# Nanobody mutations against a bacterial PaaX-like repressor domain

The target was the bacterial transcriptional repressor PaaX-like central Cas2-like domain-containing protein.

Target sequence: MTLRLTKSGERKVFEIYVNDLKINKPKEWDKNWRILIFDIPVKLNSARTALRRKVKDLGFYQFQGSVWFYPYPCEDEILTIAEFFKVSEYIEVITANKILHEEELRKYFKL

Starting nanobody, numbered sequentially along the chain: QVKLEESGGGLVQAGGSLRLSCAASGRTSSIHIVGWFRQTPGKERELVAAIYWRSGTPHYADSVKGRFTISRDNAKSTVYLQMNSLKPEDTAVYYCAAKRRGVMSLYWGPGTQVTVSS

A model of the two together, with the target as the first chain:
């Protein structure tokens, strides 16, 4: 007999998974940048704060409050976090091969 | 709907190895994450390892890092858990679970028993 968790219990298990989430760092950088952008409504401010805190803890470079840079592939991890906080419709991840402040970011990430 | 079925459990001596399989069927294109959980009697299920369906990027609980490896085979819609250097405290029912995009609830398999004897 398979035991099934209640809906609250399933969210708690999912929360534990998100709290332990890490981004794998590949051995070689592909020379692309991942830019997380978002515009989360005021009524969801607690979710916005939680997203920013998690992204900061994952090591993203904060360019602005809602614009964050990372050098490594992270779309799956960001989607997981955004879905957990129910804000996935307000976020985007852009991959770019050139950015204005590349030298600063390479220094920050030691690339 | 997504249906999961675990296999590969059994009895093994401490220090030994087992390989668990989780076969997914149904609407597998919507799967985002597949994870392995384990449960001992009287305790809640705990996350052991998880893998992103699309990228294959893994995640591990601290208690199993370096001993367990999660992997996937896209062609067979199957996720594996290679368990090495097994300890008696790894004894549990192991469950496969899938997270679909846009759905907070998890799809669970029926579980497979792993027993590690000293």
């Amino acid at each position: 007999m398979t035991l099934r968790l209640t809906k609250s219990g399933e969210r708690k298990v999912f929360e534990i998974y998100v709290n332990d989430l890490k981004i794998n760092k590949p051995k070689e950088w592909d020379k692309n940048w991942r830019i997380l952008i978002f515009d989360i409504p005021v009524k969801l401010n607690s979710a916005r704060t939680a997203l920013r805190r998690k992204v900061k803890d994952l090591g993203f470079y904060q360019f602005q409050g809602s614009v964050w840079f990372y050098p490594y592939p992270c779309e799956d991890e960001i989607l997981t976090i955004a879905e957990f906080f129910k804000v996935s419709e307000y976020i985007e991840v852009i991959t770019a091969n050139k950015i204005l402040h590349e030298e600063e970011l390479r220094k920050y990430f030691k690339l | 709907q997504v249906k999961l079925e675990e296999s590969g459990g059994g009895l093994v001596q401490a220090g030994g190895s087992l390989r668990l399989s989780c076969a997914a069927s149904g609407r597998t294109s919507s799967i985002h994450i597949v994870g392995w959980f384990r449960q001992t009697p009287g305790k809640e299920r705990e996350l052991v390892a998880a893998i992103y369906w699309r990228s294959g990027t893994p995640h591990y609980a601290d208690s199993v890092k370096g001993r367990f490896t999660i992997s996937r085979d896209n062609a067979k819609s199957t996720v594996y858990l290679q368990m090495n250097s097994l300890k008696p405290e790894d004894t549990a029912v192991y469950y496969c679970a899938a997270k679909r995009r846009g759905v907070m609830s998890l799809y669970w398999g029926p579980g497979t028993q792993v027993t590690v004897s000293s």

All structures and binding outcomes described here were computed, not measured in experiments.

## 1. S105Y

For S105Y, predicted binding to the target was steady. This CDR3 serine only grazed target E10, and the larger tyrosine did no more. Nearby binder residues gained some packing without a net benefit, and the starting design remained the running best.

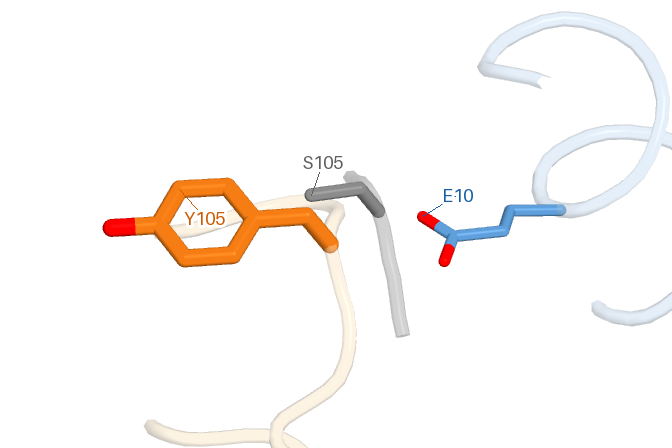
S105Y beside target E10, with the old side chain in gray, the new one in orange and target residues in blue. Dashes in these pictures mark polar contacts in a single prediction; some don't hold up in repeat predictions, and the text doesn't count them.

## 2. Y52F+T57H

Our calculations indicated that Y52F+T57H favored complex formation. In CDR2, F52 gave up the tyrosine's hydrogen bond to target T80, stayed against target D76 and E77, and reached the hydrophobic L21. Threonine 57 had hardly engaged target N24 and E77, whereas histidine lay against the former and hydrogen-bonded to the latter. This step could not separate the two contributions, and both mutations were carried forward.

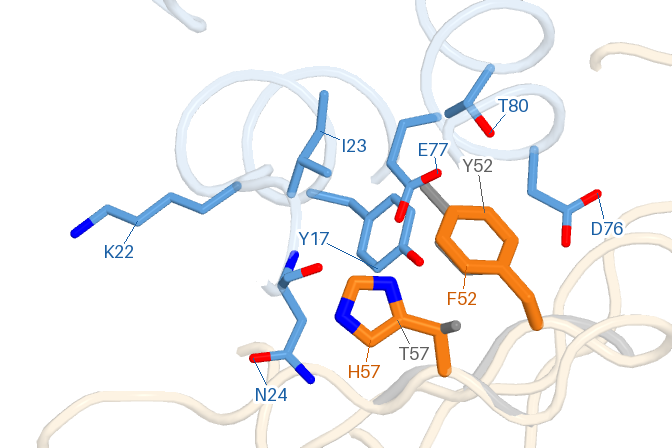
Y52F+T57H with target residues including N24, D76, E77 and T80.

## 3. P58S

Introducing P58S improved predicted binding. The CDR2 proline had made no lasting target contact, while serine formed a backbone hydrogen bond to target N24. Binder F52 also gained contact with target T80, and binder L106 with target E10. Removing proline frees a backbone NH and relaxes the chain, which may explain the gain. P58S joined the running best.

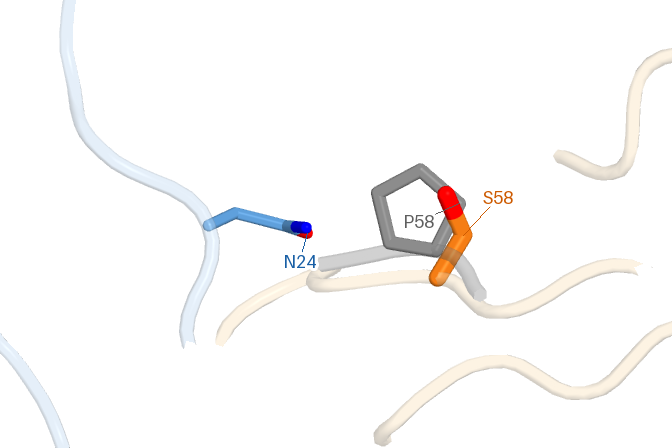
P58S beside target N24.

## 4. H32Y+H57T

For H32Y+H57T, predicted binding was lower, and the pair was dropped. In CDR1, Y32 kept the histidine's contacts and added a hydrogen bond to target E83. T57 still bonded to target E77 but lost contact with P73, while binder S55 exchanged its bonds to target D76 for bonds to N24 and E77. That rearrangement may have been costly, although neither mutation could be blamed individually.

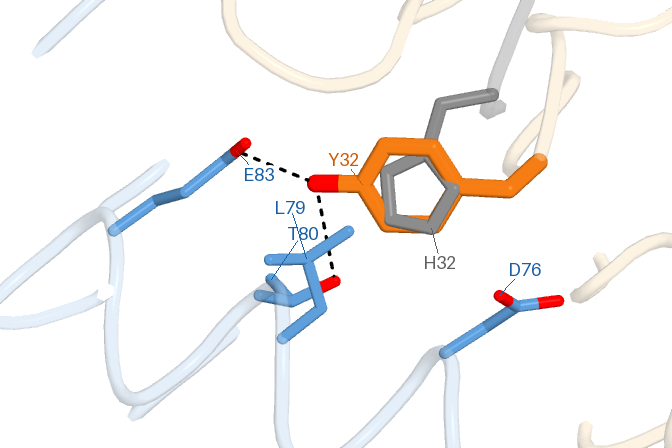
H32Y with target D76, L79, T80 and E83.

## 5. A50S

Calculations indicated that A50S favored complex formation. The CDR2 alanine had rested against target Y17, and serine preserved that contact while adding a hydrogen bond to it. Binder H59 lost its own contact with that tyrosine. A small hydroxyl-bearing side chain apparently suited this spot, and A50S entered the running best.

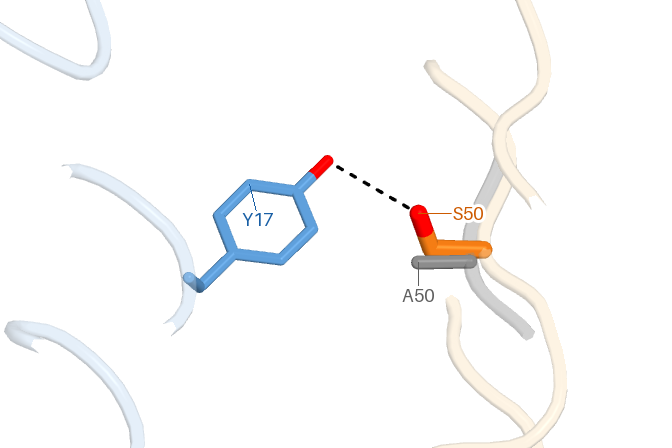
A50S beside target Y17.

## 6. F52N+S55N

F52N+S55N brought a large decline in predicted binding and was rejected. Binder F52 had covered target L21, D76, E77 and T80, and binder S55 had hydrogen-bonded to D76. The variant could not be placed reliably, so its contacts were unknown. Losing the aromatic surface was a plausible cause, but S55N may also have contributed.

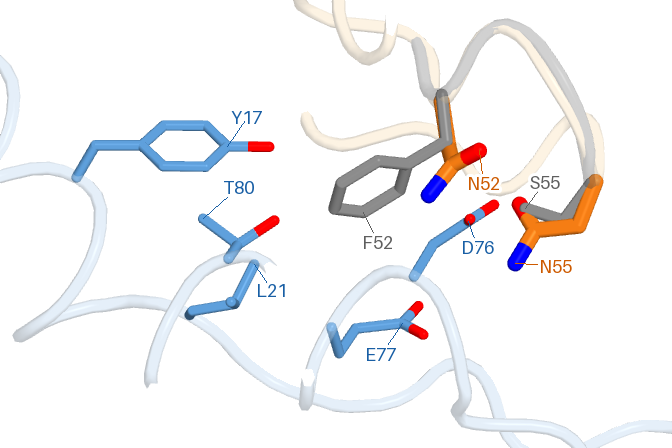
F52N+S55N laid onto the earlier design's pose, with target Y17, L21, D76, E77 and T80.

## 7. F52W+H57Y

For F52W+H57Y, predicted binding was much lower, and the running best stood. Both mutations enlarged CDR2 rings, one lying by target L21 and T80, the other by target N24 and P73. Crowding was a possibility, but no dependable binding geometry emerged to confirm it.

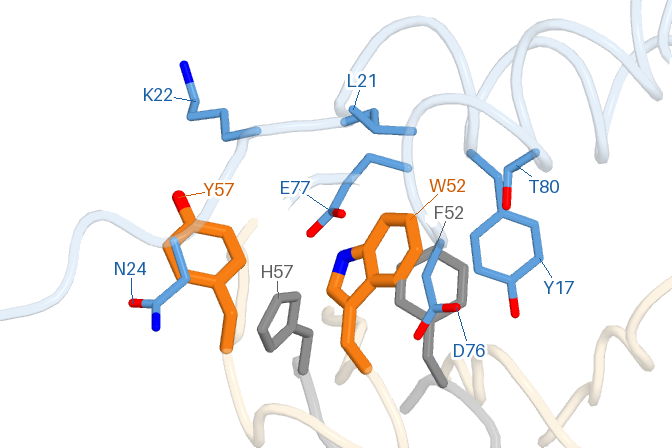
F52W+H57Y with target residues including L21, N24, E77 and T80.

## 8. I33T

Our calculations indicated that I33T strongly disfavored complex formation, so it was discarded. The CDR1 isoleucine had pressed against target Y17, whereas the smaller, polar threonine only brushed Y17 and T80. Neighboring binder H32 also switched its hydrogen bond from target T80 to D76. Position 33 appeared to need hydrophobic bulk against the target's aromatic ring.

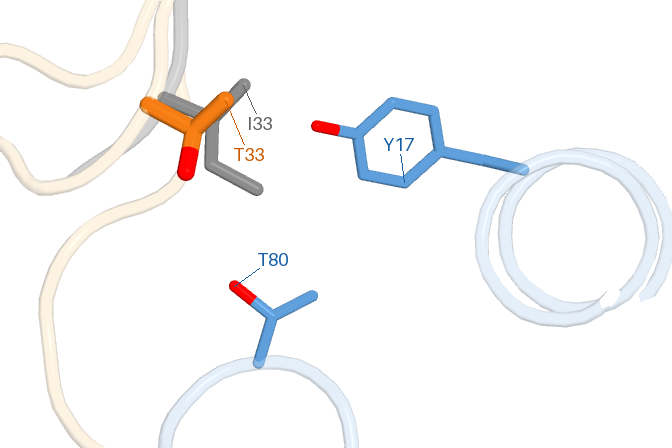
I33T with target Y17 and T80.

## 9. L106S

Introducing L106S reduced predicted binding, and leucine was retained. Serine kept this CDR3 position's backbone hydrogen bond to target E10 but lost the packing against it. Contacts also shifted elsewhere, including loss of the bond between binder S50 and target Y17. The backbone bond alone seemed insufficient without a larger nonpolar side chain.

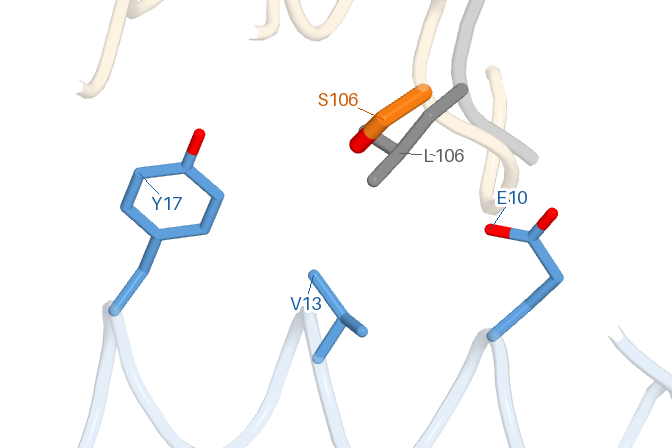
L106S with target E10, V13 and Y17.

## 10. F52W

For F52W alone, predicted binding was far lower, and the mutation was not kept. As in step 7, the complex could not be modelled with confidence, so H57Y was not needed for that result. The bulky indole may not fit where phenylalanine sat among target L21, D76, E77 and T80.

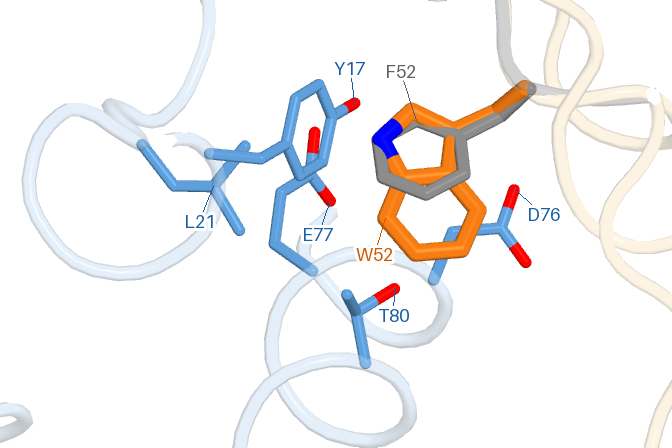
F52W laid onto the earlier design's pose, with target Y17, L21, D76, E77 and T80.

## 11. F52Y+S58Q

Calculations indicated that F52Y+S58Q disfavored complex formation, leaving the running best unchanged. Binder Y52 hydrogen-bonded to target Y17 and T80 but no longer reached L21, and binder S50 lost its packing against Y17. Q58 preserved the backbone bond to target N24. The contact changes centered on position 52, although this pair did not isolate it.

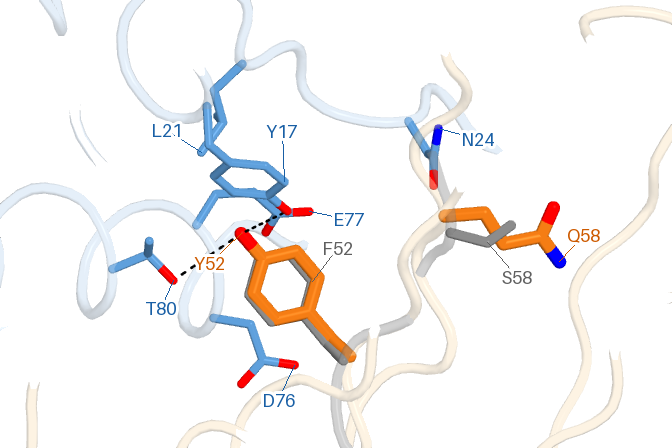
F52Y+S58Q with target residues including Y17, L21, N24 and T80.

## 12. L106I

L106I produced essentially no shift in predicted binding and was not adopted. Isoleucine kept both the backbone bond and the packing with target E10, and also touched target V13. Binder S50 again lost its bond to target Y17, which suggested that the decline in step 9 owed more to the missing aliphatic side chain.

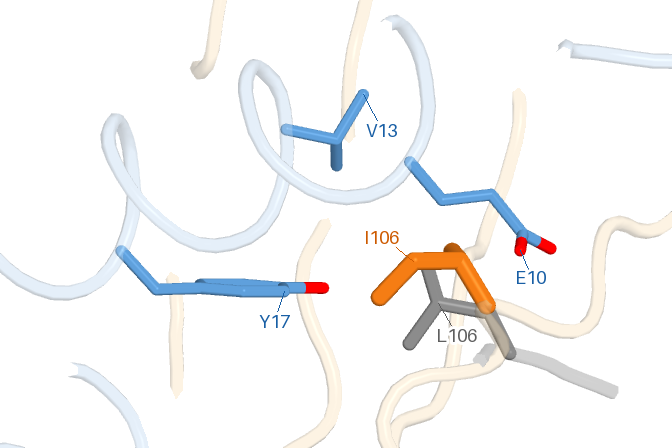
L106I with target E10, V13 and Y17.

## 13. S58E

For S58E, predicted binding was about the same, and serine stayed. Glutamate made only marginal contact with target N24, without the backbone hydrogen bond. That bond therefore seemed dispensable, and the gain in step 3 may have come mainly from removing proline.

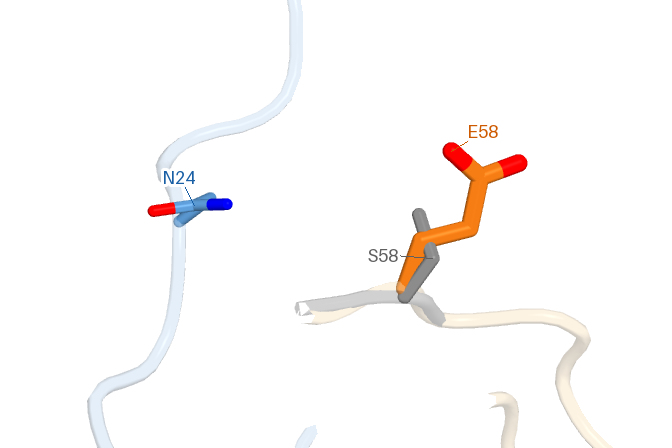
S58E beside target N24.

## 14. M104S

Our calculations indicated that M104S disfavored complex formation, and it was set aside. The CDR3 methionine had lain against target F14 and F84, while serine scarcely reached F14. Binder L106 also lost its contacts with target E10. These aromatic rings probably called for a long, nonpolar partner.

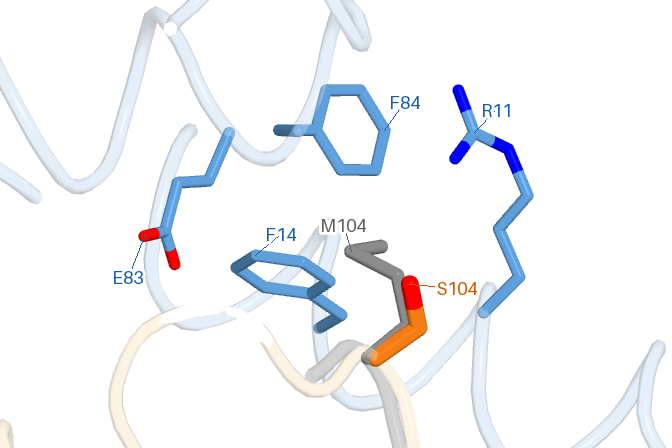
M104S with target R11, F14, E83 and F84.

## 15. F52Y

Introducing F52Y alone lowered predicted binding, so phenylalanine remained. Tyrosine again bonded to target Y17 and T80 but lost packing against L21 and T80. The extra hydrogen bonds apparently did not repay the lost nonpolar contact or the cost of burying a hydroxyl. This supported a contribution from Y52F in step 2.

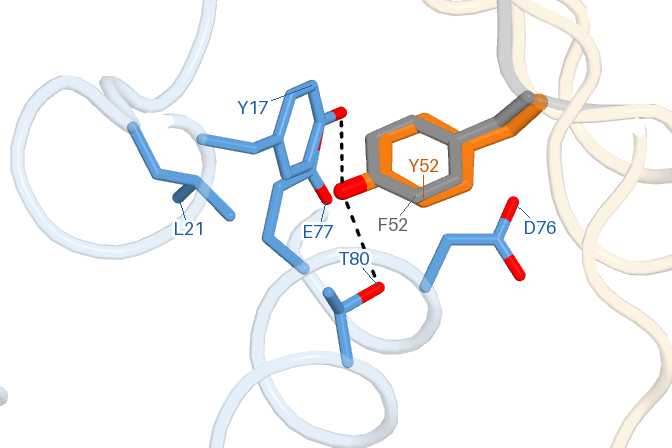
F52Y with target Y17, L21, D76, E77 and T80.

## 16. F52L

For F52L, predicted binding was sharply lower, and the mutation was rejected. No reliable placement was found, so leucine's contacts could not be assessed. Hydrophobicity alone was apparently not enough, and the surface spanning target L21 to T80 seemed to prefer a flat ring of phenylalanine's size.

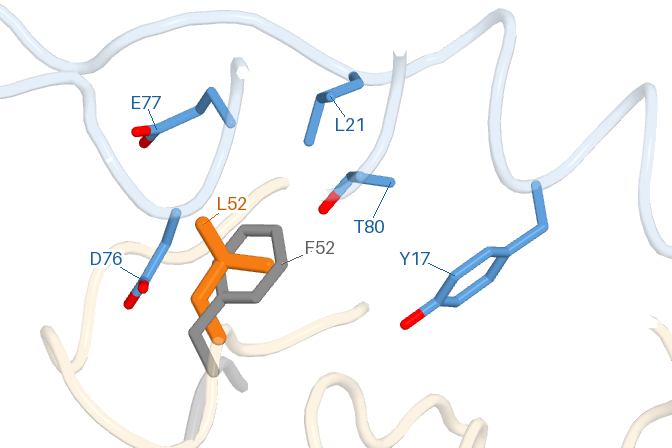
F52L laid onto the earlier design's pose, with target Y17, L21, D76, E77 and T80.

## 17. S50N

Calculations indicated that S50N disfavored complex formation, and serine was kept. Asparagine still touched target Y17 but made no hydrogen bond to it, and binder W108 lost its bond to target E10. The larger amide may have fitted poorly where serine's short hydroxyl had sufficed.

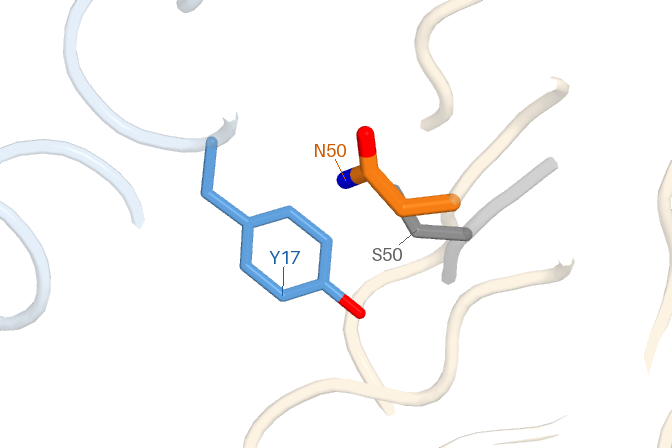
S50N beside target Y17.

## 18. H32I

H32I caused a large decline in predicted binding and was discarded. Isoleucine retained contact with target D76 but lost the histidine's packing against L79 and hydrogen bond to T80. Binder S55 also lost its bonds to target D76. A ring able to hydrogen-bond appeared better matched to this partly polar helix face.

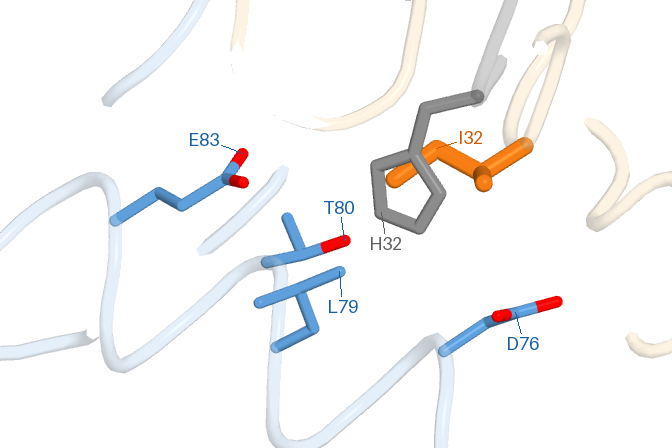
H32I with target D76, L79, T80 and E83.

## Final design

The best design overall was that of step 5, carrying A50S+Y52F+T57H+P58S, all in CDR2. Its interface was modelled with confidence, and its predicted binding was far better than that of the starting nanobody.

Final sequence: QVKLEESGGGLVQAGGSLRLSCAASGRTSSIHIVGWFRQTPGKERELVASIFWRSGHSHYADSVKGRFTISRDNAKSTVYLQMNSLKPEDTAVYYCAAKRRGVMSLYWGPGTQVTVSS

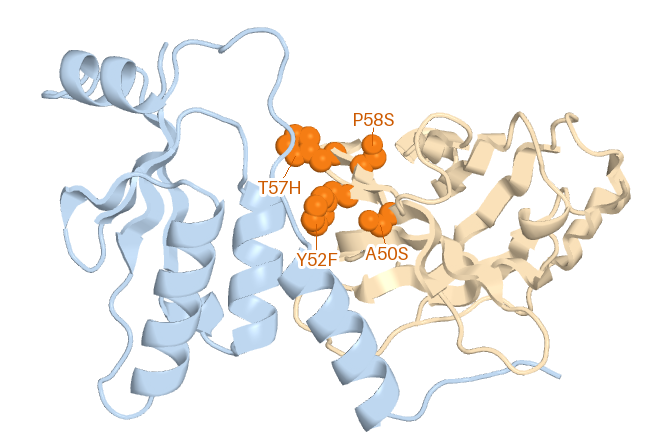
The final complex, with the target in pale blue, the binder in pale orange and side chains that differ from the start as orange spheres.

## What the predictions favored

Along the target helix bearing D76 to F84, the predictions favored phenylalanine at binder position 52, which also reached target L21, and histidine at 32, bonded to target T80. Binder R54, S55, H57 and K99 supplied polar partners for the acidic target residues D76, E77 and E83, although none was mutated alone.

Along the helix bearing target E10 to Y17, they favored hydrophobic side chains on the binder: isoleucine at 33, methionine at 104, and leucine or isoleucine at 106. A small serine at 50 suited target Y17. Binder position 58 accepted serine or glutamate in place of proline, and 105 accepted serine or tyrosine.

The predictions argued against tyrosine and especially tryptophan or leucine at binder position 52, isoleucine at 32, asparagine at 50, and small polar residues at 33, 104 or 106. Added hydrogen bonds did not reliably make up for lost packing.